# Reshaping an antibody Fv against an ArsC family transcriptional regulator

The target was a bacterial ArsC family transcriptional regulator, possibly just one domain of it, and the site was a largely helical surface mixing leucines with polar and charged residues.

Target sequence: MDDNEFSYELRLIHKDNPKANEVREWMKKSGLDLKRFFNTNGKVFKELNLKVRWASLSEEELLSLLESDGMLHKRPVLVGDDFVLTGFKLAEWESKLKG

Starting Fv: VH: EVQLQQSGTVLARPGASVKMSCEASGYTFTDKDMHWLKKRPGQGLEWIGTIDPEDGETSYNQRFKGKAKLTAVTSTSTAYMELSSLTNEDSAVYYCTRGKLRSLNHHTMDYWGQGTTLTVSS VL: DIQMTQTTSSLSASLGDRVTISCRASQDVRYGLTWYQQKPDGTVKLLIYYSFLLQSGVPSRFSGSGSGTDYSLTISNLEQEDVANYFCQQTKSSVATFGGGTKLEIK

Co-folded model of the target and the binder:
Amino acid sequence: MDDNEFSYELRLIHKDNPKANEVREWMKKSGLDLKRFFNTNGKVFKELNLKVRWASLSEEELLSLLESDGMLHKRPVLVGDDFVLTGFKLAEWESKLKG
Amino acid sequence: EVQLQQSGTVLARPGASVKMSCEASGYTFTDKDMHWLKKRPGQGLEWIGTIDPEDGETSYNQRFKGKAKLTAVTSTSTAYMELSSLTNEDSAVYYCTRGKLRSLNHHTMDYWGQGTTLTVSS
Amino acid sequence: DIQMTQTTSSLSASLGDRVTISCRASQDVRYGLTWYQQKPDGTVKLLIYYSFLLQSGVPSRFSGSGSGTDYSLTISNLEQEDVANYFCQQTKSSVATFGGGTKLEIK
């Protein structure tokens, strides 16, 4: 069974943090909540106490943190024409790449 | 309580070497990077270098390569900086500081030593 | 190196005032901006990191803002204990660089 060709981009977050506007575009394209773009199990997330601070930080502030520190970003990120996936979940990725 | 206790004032002659210390307490010494800074009157702070006390790896400002040598002794929770071939340009207050995070943005310094004054004169 | 500039070297204000201290980077530091307070006795405290995150134990009258190359520290309801030198640091580059500081005095 042949898959349709898709145009997509795998982002190397470690070296090329997305700008706040890029993440806003990804949220719109995917329908994912902002938290889905954070590495919530990561060391930096825990050291900043973001679990507790989350409700007190604005969307703009949270996006600023993502822009400033790539260790906060969930990875990998797969950006397609009409979808964005964060983190590796095999079934989710297979569904999008197979059509 | 986190504390960084630096060694006392040093008076030295040109051409000598000096080794100053920074004793850490109140946290696990090997968990955080240690930075060293230079402050001369009328000038801003300059970053000298950073040491990871866990493995002894160092990173230096290019301006201080060959001038400064950073070491750490984990058994005494003490970081050291040696300055060599002293000139009057080395007269300054020197700080050790603890890195808050071990990330690409790791140079945020959450605790500072009190400073060590070095005076180089003939 | 990324140059950090605080064009105001000293600032005089009254108790209860709201003051803003500026810091400019020579290039975009992407919120990688930290503020420190150095008291007259020489002790240094971390106030703000990631441009706007308040360090634990720092009074909430301190706040930070800015983006790109332009950043600010704001102190509301100024108190006598706020007499200090305030300086910024960028944390975007692996070579840390610092602003020259702004001395705050109470008149």
């Amino acid at each position: 069974m042949d898959d349709n060709e898709f145009s997509y981009e795998l982002r190397l977050i470690h070296k090329d943090n997305p700008k706040a506007n890029e993440v806003r575009e990804w949220m719109k394209k995917s329908g994912l909540d902002l938290k889905r773009f954070f590495n919530t199990n990561g060391k930096v997330f825990k050291e900043l106490n973001l679990k507790v601070r989350w409700a007190s930080l604005s969307e703009e502030e949270l996006l600023s943190l993502l822009e400033s520190d790539g260790m906060l970003h969930k990875r990998p990120v797969l950006v397609g024409d009409d979808f964005v996936l964060t983190g590796f979940k095999l079934a989710e990725w297979e569904s999008k790449l197979k059509g | 309580e986190v504390q960084l206790q630096q060694s006392g004032t040093v008076l030295a002659r040109p051409g000598a070497s000096v080794k100053m210390s920074c004793e850490a307490s109140g946290y696990t010494f090997t968990d955080k990077d240690m930075h060293w800074l230079k402050k001369r009157p009328g000038q801003g702070l300059e970053w000298i270098g950073t040491i990871d006390p866990e493995d002894g790896e160092t990173s230096y400002n290019q301006r201080f390569k060959g001038k400064a040598k950073l070491t750490a002794v984990t058994s005494t929770s003490t970081a050291y900086m040696e300055l060599s071939s002293l000139t009057n340009e080395d007269s300054a207050v020197y700080y050790c500081t603890r890195g808050k995070l071990r990330s690409l943005n790791h140079h945020t310094m959450d605790y500072w030593g009190q400073g060590t004054t070095l005076t180089v004169s003939s | 190196d990324i140059q950090m500039t605080q064009t105001t070297s000293s600032l005089s204000a009254s108790l209860g005032d709201r003051v803003t201290i500026s810091c400019r980077a020579s290039q975009d530091v992407r919120y990688g901006l930290t503020w420190y307070q150095q008291k007259p006795d020489g002790t240094v405290k971390l106030l703000i990191y990631y441009s706007f995150l308040l360090q634990s134990g720092v009074p909430s009258r301190f706040s930070g803002s800015g983006s790109g190359t332009d950043y600010s520290l704001t102190i509301s309801n100024l108190e006598q204990e706020d007499v200090a030198n305030y300086f910024c640091q960028q944390t975007k580059s692996s070579v840390a660089t610092f602003g020259g500081g702004t001395k705050l005095e109470i008149k």

Numbering runs sequentially along each chain. All structures and binding effects here were predicted by computation, not measured in a laboratory.

Initially, heavy-chain L101 in CDR-H3 lay against target E47, and light-chain Y31 in CDR-L1 against target S64. In CDR-L2, light-chain Y50, F52 and L53 together covered target R53, L57, E61, L65 and S68, while light-chain L54 made a backbone hydrogen bond to R53. Each variant was compared with its parent sequence, the best design up to that point.

## Light-chain R30S

Light-chain R30 had no stable contact with the target. Modelled in the complex, R30S seemed no different as a binder and was set aside. Serine made no contact either, so there was presumably little to lose.

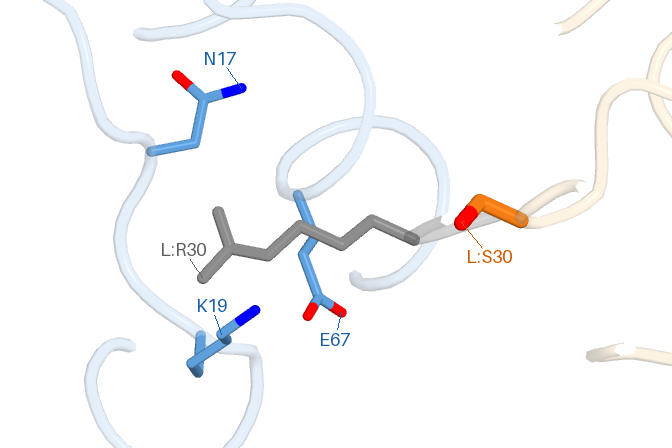
Light-chain R30S with target N17, K19 and E67; in the close-ups, old side chains are gray, new ones orange and target residues blue. Throughout, dashed lines are the polar contacts of just the one model drawn; only those that persist from model to model count as bonds in the text.

## Light-chain Y31V

Light-chain Y31 rested on target S64. As I read the prediction, Y31V was a gain for binding, and it became the parent sequence. Valine kept that contact, while light-chain R30 now reached target S68 and light-chain Y50 reached target L48. The smaller side chain probably let its neighbours settle closer.

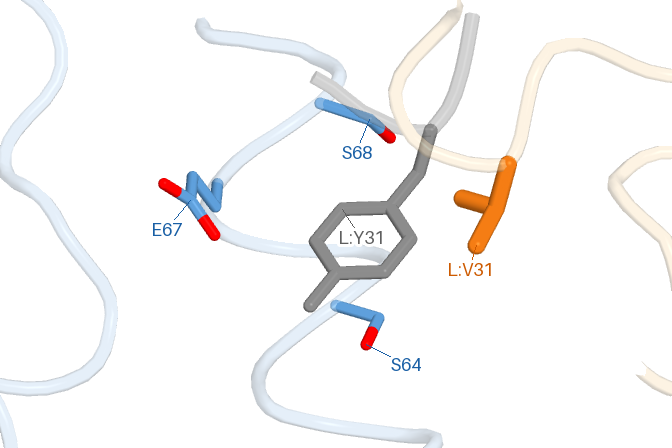
Light-chain Y31V with target S64, E67 and S68.

## Heavy-chain L104P and light-chain A96S

Heavy-chain L104 touched target V44; light-chain A96, in CDR-L3, had no steady partner. With both mutations, the target was expected to be held about equally tightly, so the parent stayed. Neither new residue engaged the target, suggesting that leucine's contact had been worth little.

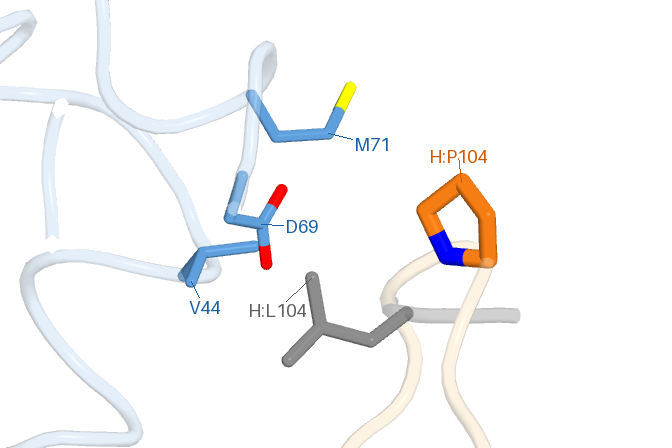
Heavy-chain L104P with target V44, D69 and M71.

## Heavy-chain L104I and light-chain V31Y

Heavy-chain L104 met target V44, and light-chain V31 met target S64. In predicted binding, the advantage went to the parent. Isoleucine added target D69, and the restored tyrosine hydrogen-bonded to S64. Light-chain Y50 gained a bond to target S68, but it and light-chain Y49 left target L48, and light-chain R30 left S68. This fitted the idea that a ring at position 31 hindered nearby packing, though isoleucine may have contributed.

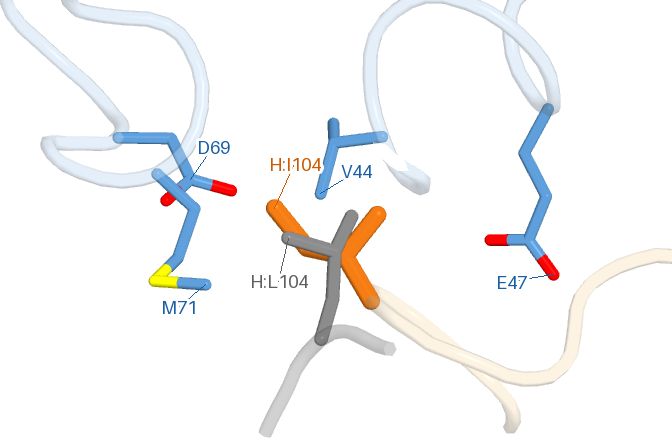
Heavy-chain L104I with target V44, E47, D69 and M71.

## Heavy-chain R102S and S103A

Heavy-chain R102 only grazed target E47, to which heavy-chain S103 was hydrogen-bonded. The modelled variant looked no different as a binder and was not kept. Both new residues made backbone hydrogen bonds to E47, serine added another bond, and alanine touched target K43. One set of polar contacts had apparently replaced another.

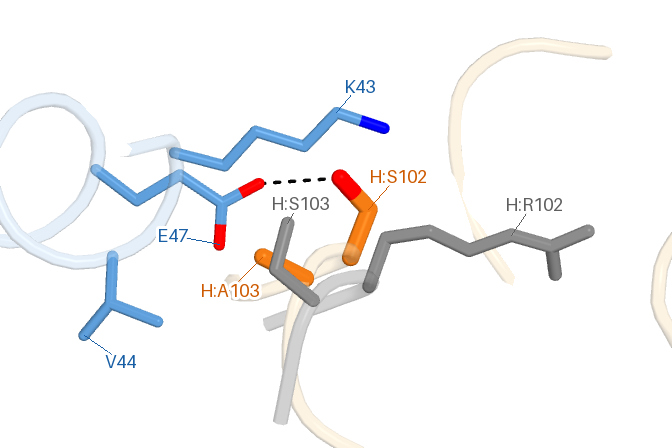
Heavy-chain R102S and S103A with target K43, V44 and E47.

## Heavy-chain S103Y and light-chain G32K

Heavy-chain S103 bonded to target E47, whereas light-chain G32 made no lasting contact. I read this pair as a predicted gain, and both mutations were carried forward. Tyrosine lay against target K43 and E47, with a backbone hydrogen bond to E47; lysine packed against target S68 and bonded to its backbone. Light-chain R30 also ceased to sit near the like-charged target K19. Both larger residues plausibly filled unused space, but their shares could not be separated.

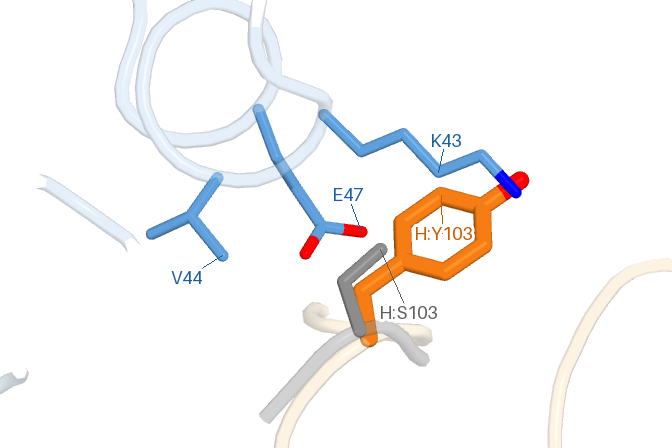
Heavy-chain S103Y with target K43, V44 and E47.

## Heavy-chain L104G and light-chain F52H

Heavy-chain L104 now touched target V44 and D69, and light-chain F52 covered target L57, E61 and L65. These mutations were predicted to loosen the hold, and were dropped. Glycine offered only a backbone bond to target E47. Histidine bonded to the E61 backbone but lost L57, and light-chain R30 again approached target K19. The new bonds probably did not repay the lost nonpolar packing.

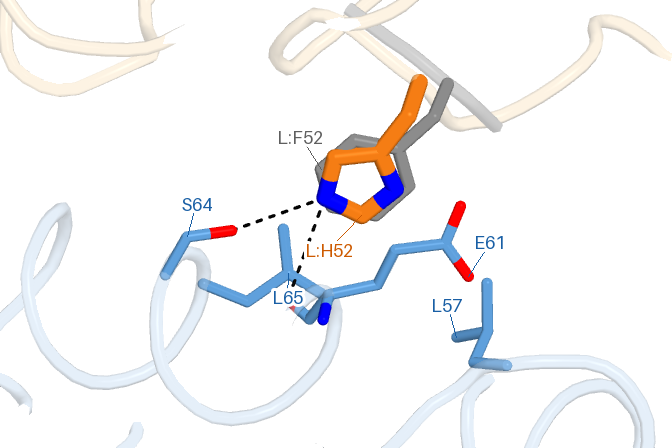
Light-chain F52H with target L57, E61, S64 and L65.

## Light-chain R30Q and L53G

Light-chain R30 touched target S68 and bonded to the backbone of target E67; light-chain L53 sat against target L48, R53 and L57. The computed comparison favored the parent by a wide margin. The variant could not be placed reliably, so its contacts were unknown. I suspected the removal of a well-packed leucine, but it was never tested alone.

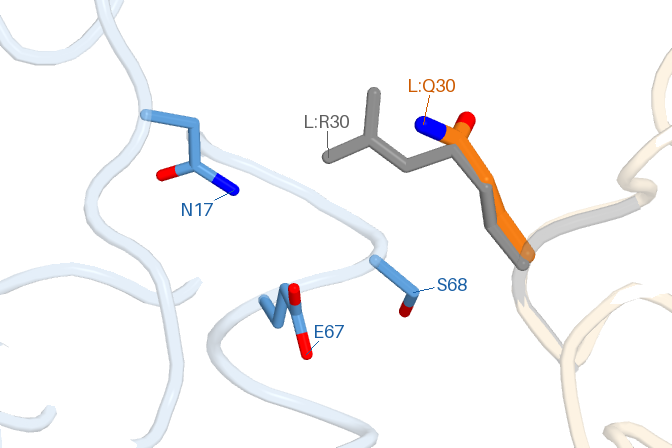
Light-chain R30Q, with the variant laid onto the parent's pose, beside target N17, E67 and S68.

## Heavy-chain L101D and Y103I

Heavy-chain L101 contacted target E47 and L48, and heavy-chain Y103 target K43 and E47. The modelled variant appeared to bind more weakly and was discarded. Isoleucine added target V44 and M71, but aspartate lost L48 and brought negative charge beside E47, which also lost its backbone bond from heavy-chain R102. Repulsion was a likely contributor.

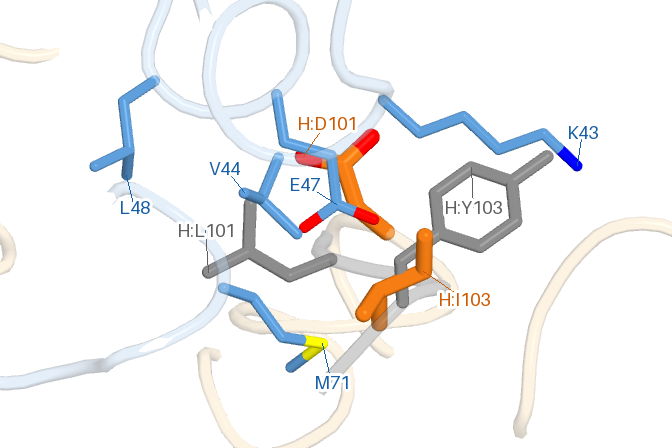
Heavy-chain L101D and Y103I with target K43, V44, E47, L48 and M71.

## Heavy-chain Y103F and light-chain Y49M

Heavy-chain Y103 lay along target K43 and E47. Light-chain Y49, a framework residue, touched target L48 and hydrogen-bonded to target R53. To my eye this was a non-event for predicted binding, and the parent remained. Phenylalanine reproduced tyrosine's contacts, while methionine kept L48 without the R53 bond, and light-chain L53 reached target L65. Neither hydroxyl seemed essential.

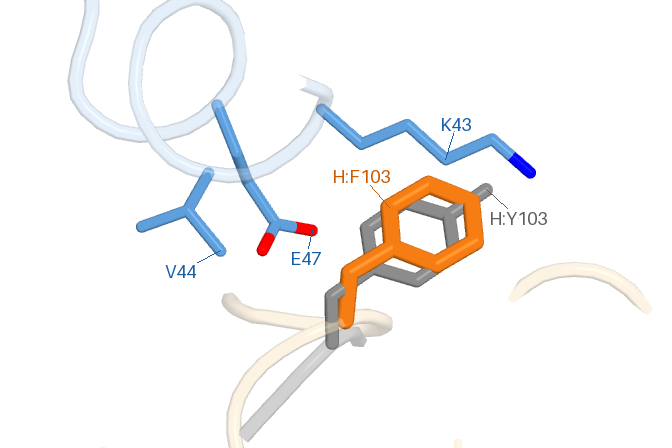
Heavy-chain Y103F with target K43, V44 and E47.

## Heavy-chain L104T and light-chain R30S

Heavy-chain L104 rested on target V44 and D69; light-chain R30 engaged target E67 and S68. With these mutations the target was expected to be held more tightly, and the variant became the parent. Serine kept only S68. Threonine retained V44 and hydrogen-bonded to D69, its methyl and hydroxyl suiting a half-nonpolar, half-acidic spot. It was the likelier cause, although R30S had been neutral only in an earlier background.

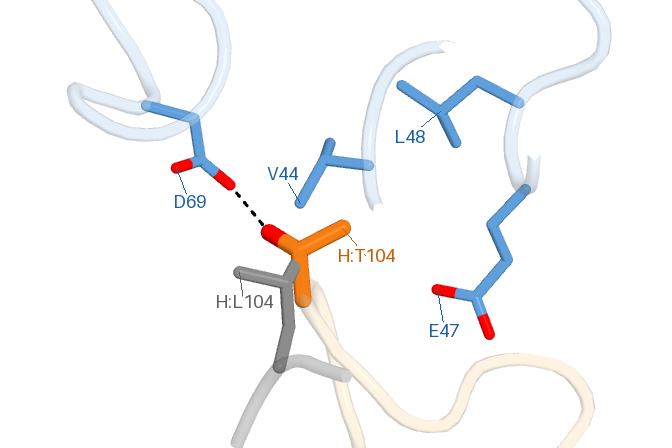
Heavy-chain L104T with target V44, E47, L48 and D69.

## Heavy-chain T104F and light-chain L54Y

Heavy-chain T104 bridged target V44 and D69, and light-chain L54 made a backbone bond to target R53. Predicted binding came out heavily in favor of the parent, which was retained. Tyrosine preserved the backbone bond; phenylalanine added target L48 but could not hydrogen-bond to D69. Bulk may have been a problem, but the contacts did not explain so large a drop.

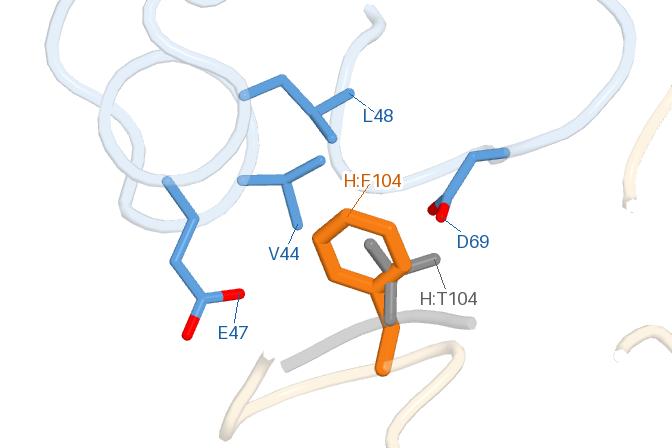
Heavy-chain T104F with target V44, E47, L48 and D69.

## Heavy-chain T104S and light-chain V31S

Heavy-chain T104 engaged target V44 and D69, and light-chain V31 packed against target S64. In the model, the double serine variant seemed a weaker binder and was not adopted. Heavy-chain S104 kept V44 but missed the D69 bond, while light-chain S31 swapped packing for a hydrogen bond to S64. Small branched side chains may have fitted both places more snugly.

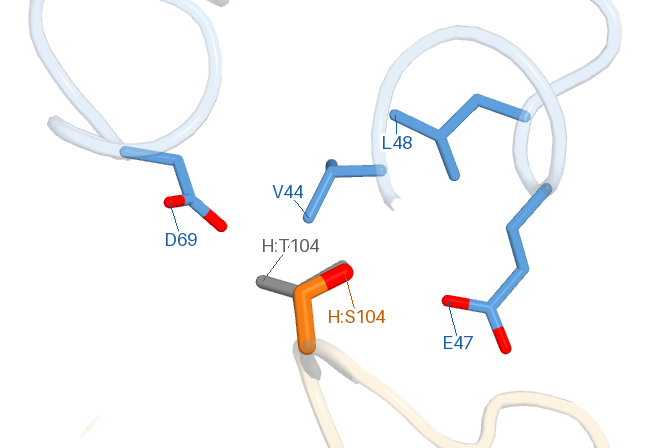
Heavy-chain T104S with target V44, E47, L48 and D69.

## Heavy-chain R102F and light-chain Y49D

Heavy-chain R102 made a backbone bond to target E47, and light-chain Y49 bonded to target R53. I took the prediction as a large loss, leaving the parent in place. Phenylalanine moved onto target K43, and aspartate merely brushed target L48. Heavy-chain Y103 traded E47 for target V44, and heavy-chain L101 lost L48. CDR-H3 had apparently shifted, and a new salt bridge from heavy-chain K32 to E47 did not compensate.

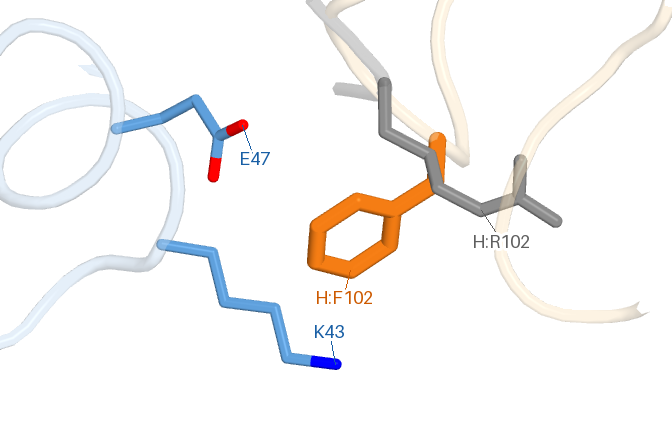
Heavy-chain R102F with target K43 and E47.

## Heavy-chain Y103L and light-chain L53I

Heavy-chain Y103 lay against target K43 and E47, and light-chain L53 against target L48, R53 and L57. The pair was expected to weaken the hold and was left behind. Leucine gained target V44 but lost the backbone bond to E47; isoleucine exchanged L57 for target L65. Despite new contacts elsewhere, heavy-chain T104 and light-chain Y50 both lost their bonds to target D69, suggesting that the altered shapes disturbed the surrounding fit.

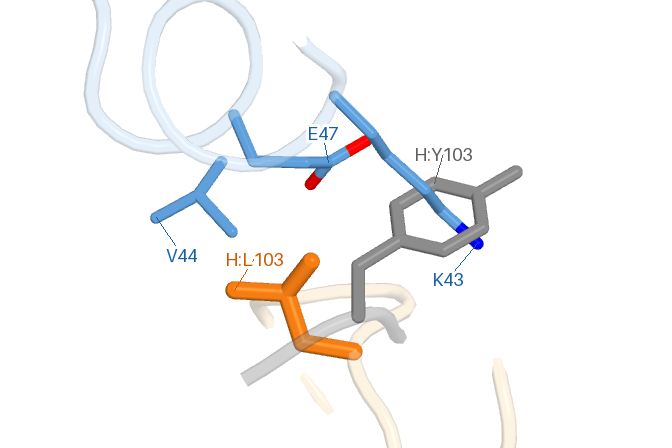
Heavy-chain Y103L with target K43, V44 and E47.

## Heavy-chain K100S and light-chain S30Y

Heavy-chain K100 scarcely reached target E47, and light-chain S30 touched target S68. Predicted binding was a tie, so the parent stood. Serine made no stable contact, tyrosine added a backbone bond to S68, and target L48 passed from heavy-chain L101 to T104. Both mutated positions seemed peripheral.

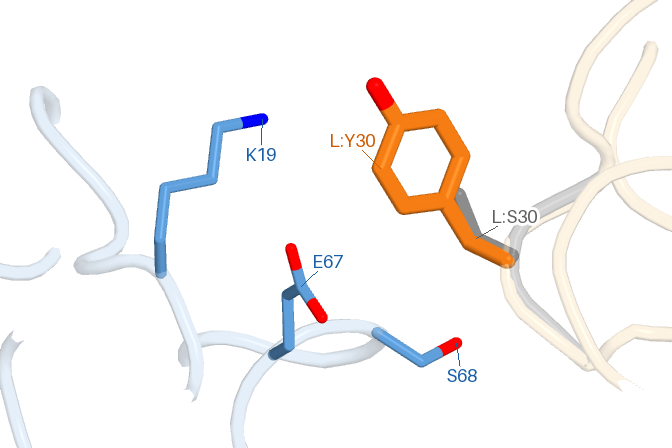
Light-chain S30Y with target K19, E67 and S68.

## Heavy-chain L101N

Heavy-chain L101 packed against target E47 and L48. The modelled L101N variant seemed a weaker binder and was not kept. Asparagine retained only E47. Heavy-chain T104 picked up both target residues, but light-chain S30 lost target S68 and light-chain Y50 its bond to target D69. Since even an uncharged polar residue fared poorly, leucine's nonpolar surface probably mattered.

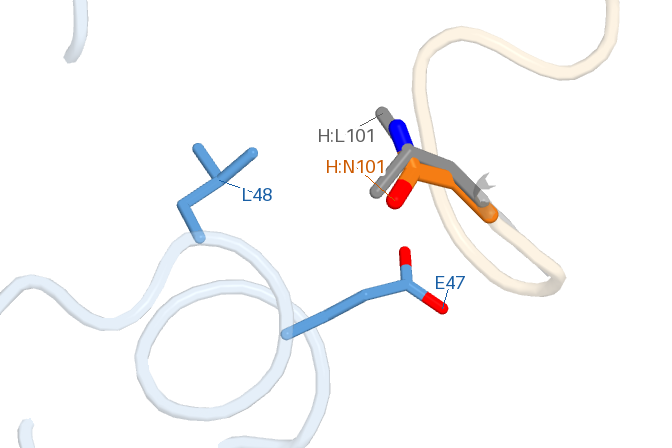
Heavy-chain L101N with target E47 and L48.

## The resulting design and what the target wanted

The best design carried heavy-chain S103Y and L104T with light-chain R30S, Y31V and G32K. It was predicted to bind far better than the starting Fv, with moderate confidence in its interface.

Final Fv: VH: EVQLQQSGTVLARPGASVKMSCEASGYTFTDKDMHWLKKRPGQGLEWIGTIDPEDGETSYNQRFKGKAKLTAVTSTSTAYMELSSLTNEDSAVYYCTRGKLRYTNHHTMDYWGQGTTLTVSS VL: DIQMTQTTSSLSASLGDRVTISCRASQDVSVKLTWYQQKPDGTVKLLIYYSFLLQSGVPSRFSGSGSGTDYSLTISNLEQEDVANYFCQQTKSSVATFGGGTKLEIK

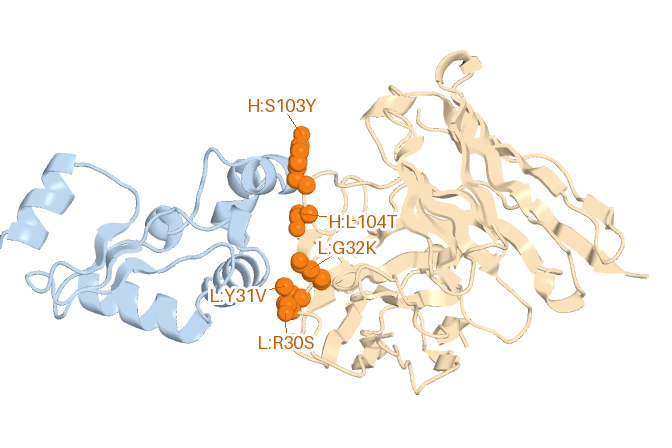
The final complex, with the target pale blue, the binder pale orange and the side chains that differ from the start as orange spheres.

On the heavy chain, the predictions favored leucine at 101 against target L48, an aromatic ring at 103 along target K43 and E47, and threonine at 104 between target V44 and D69. Backbone bonds from positions 102 and 103 secured E47.

On the light chain, they favored compact valine at 31 beside target S64 and lysine at 32 against target S68. Light-chain Y50, F52 and L53 covered the target's L48, L57 and L65, while light-chain Y49 and L54 bonded to target R53. Light-chain 30 and 96 and heavy-chain 100 appeared tolerant.

The predictions argued against polar or acidic residues at heavy-chain 101 and tyrosine at light-chain 31. Less certainly, because the mutations came in pairs, they disfavored a large ring at heavy-chain 102 or 104, aspartate at light-chain 49, and changes to light-chain F52 or L53. Extra hydrogen bonds generally did not pay when they cost nonpolar packing.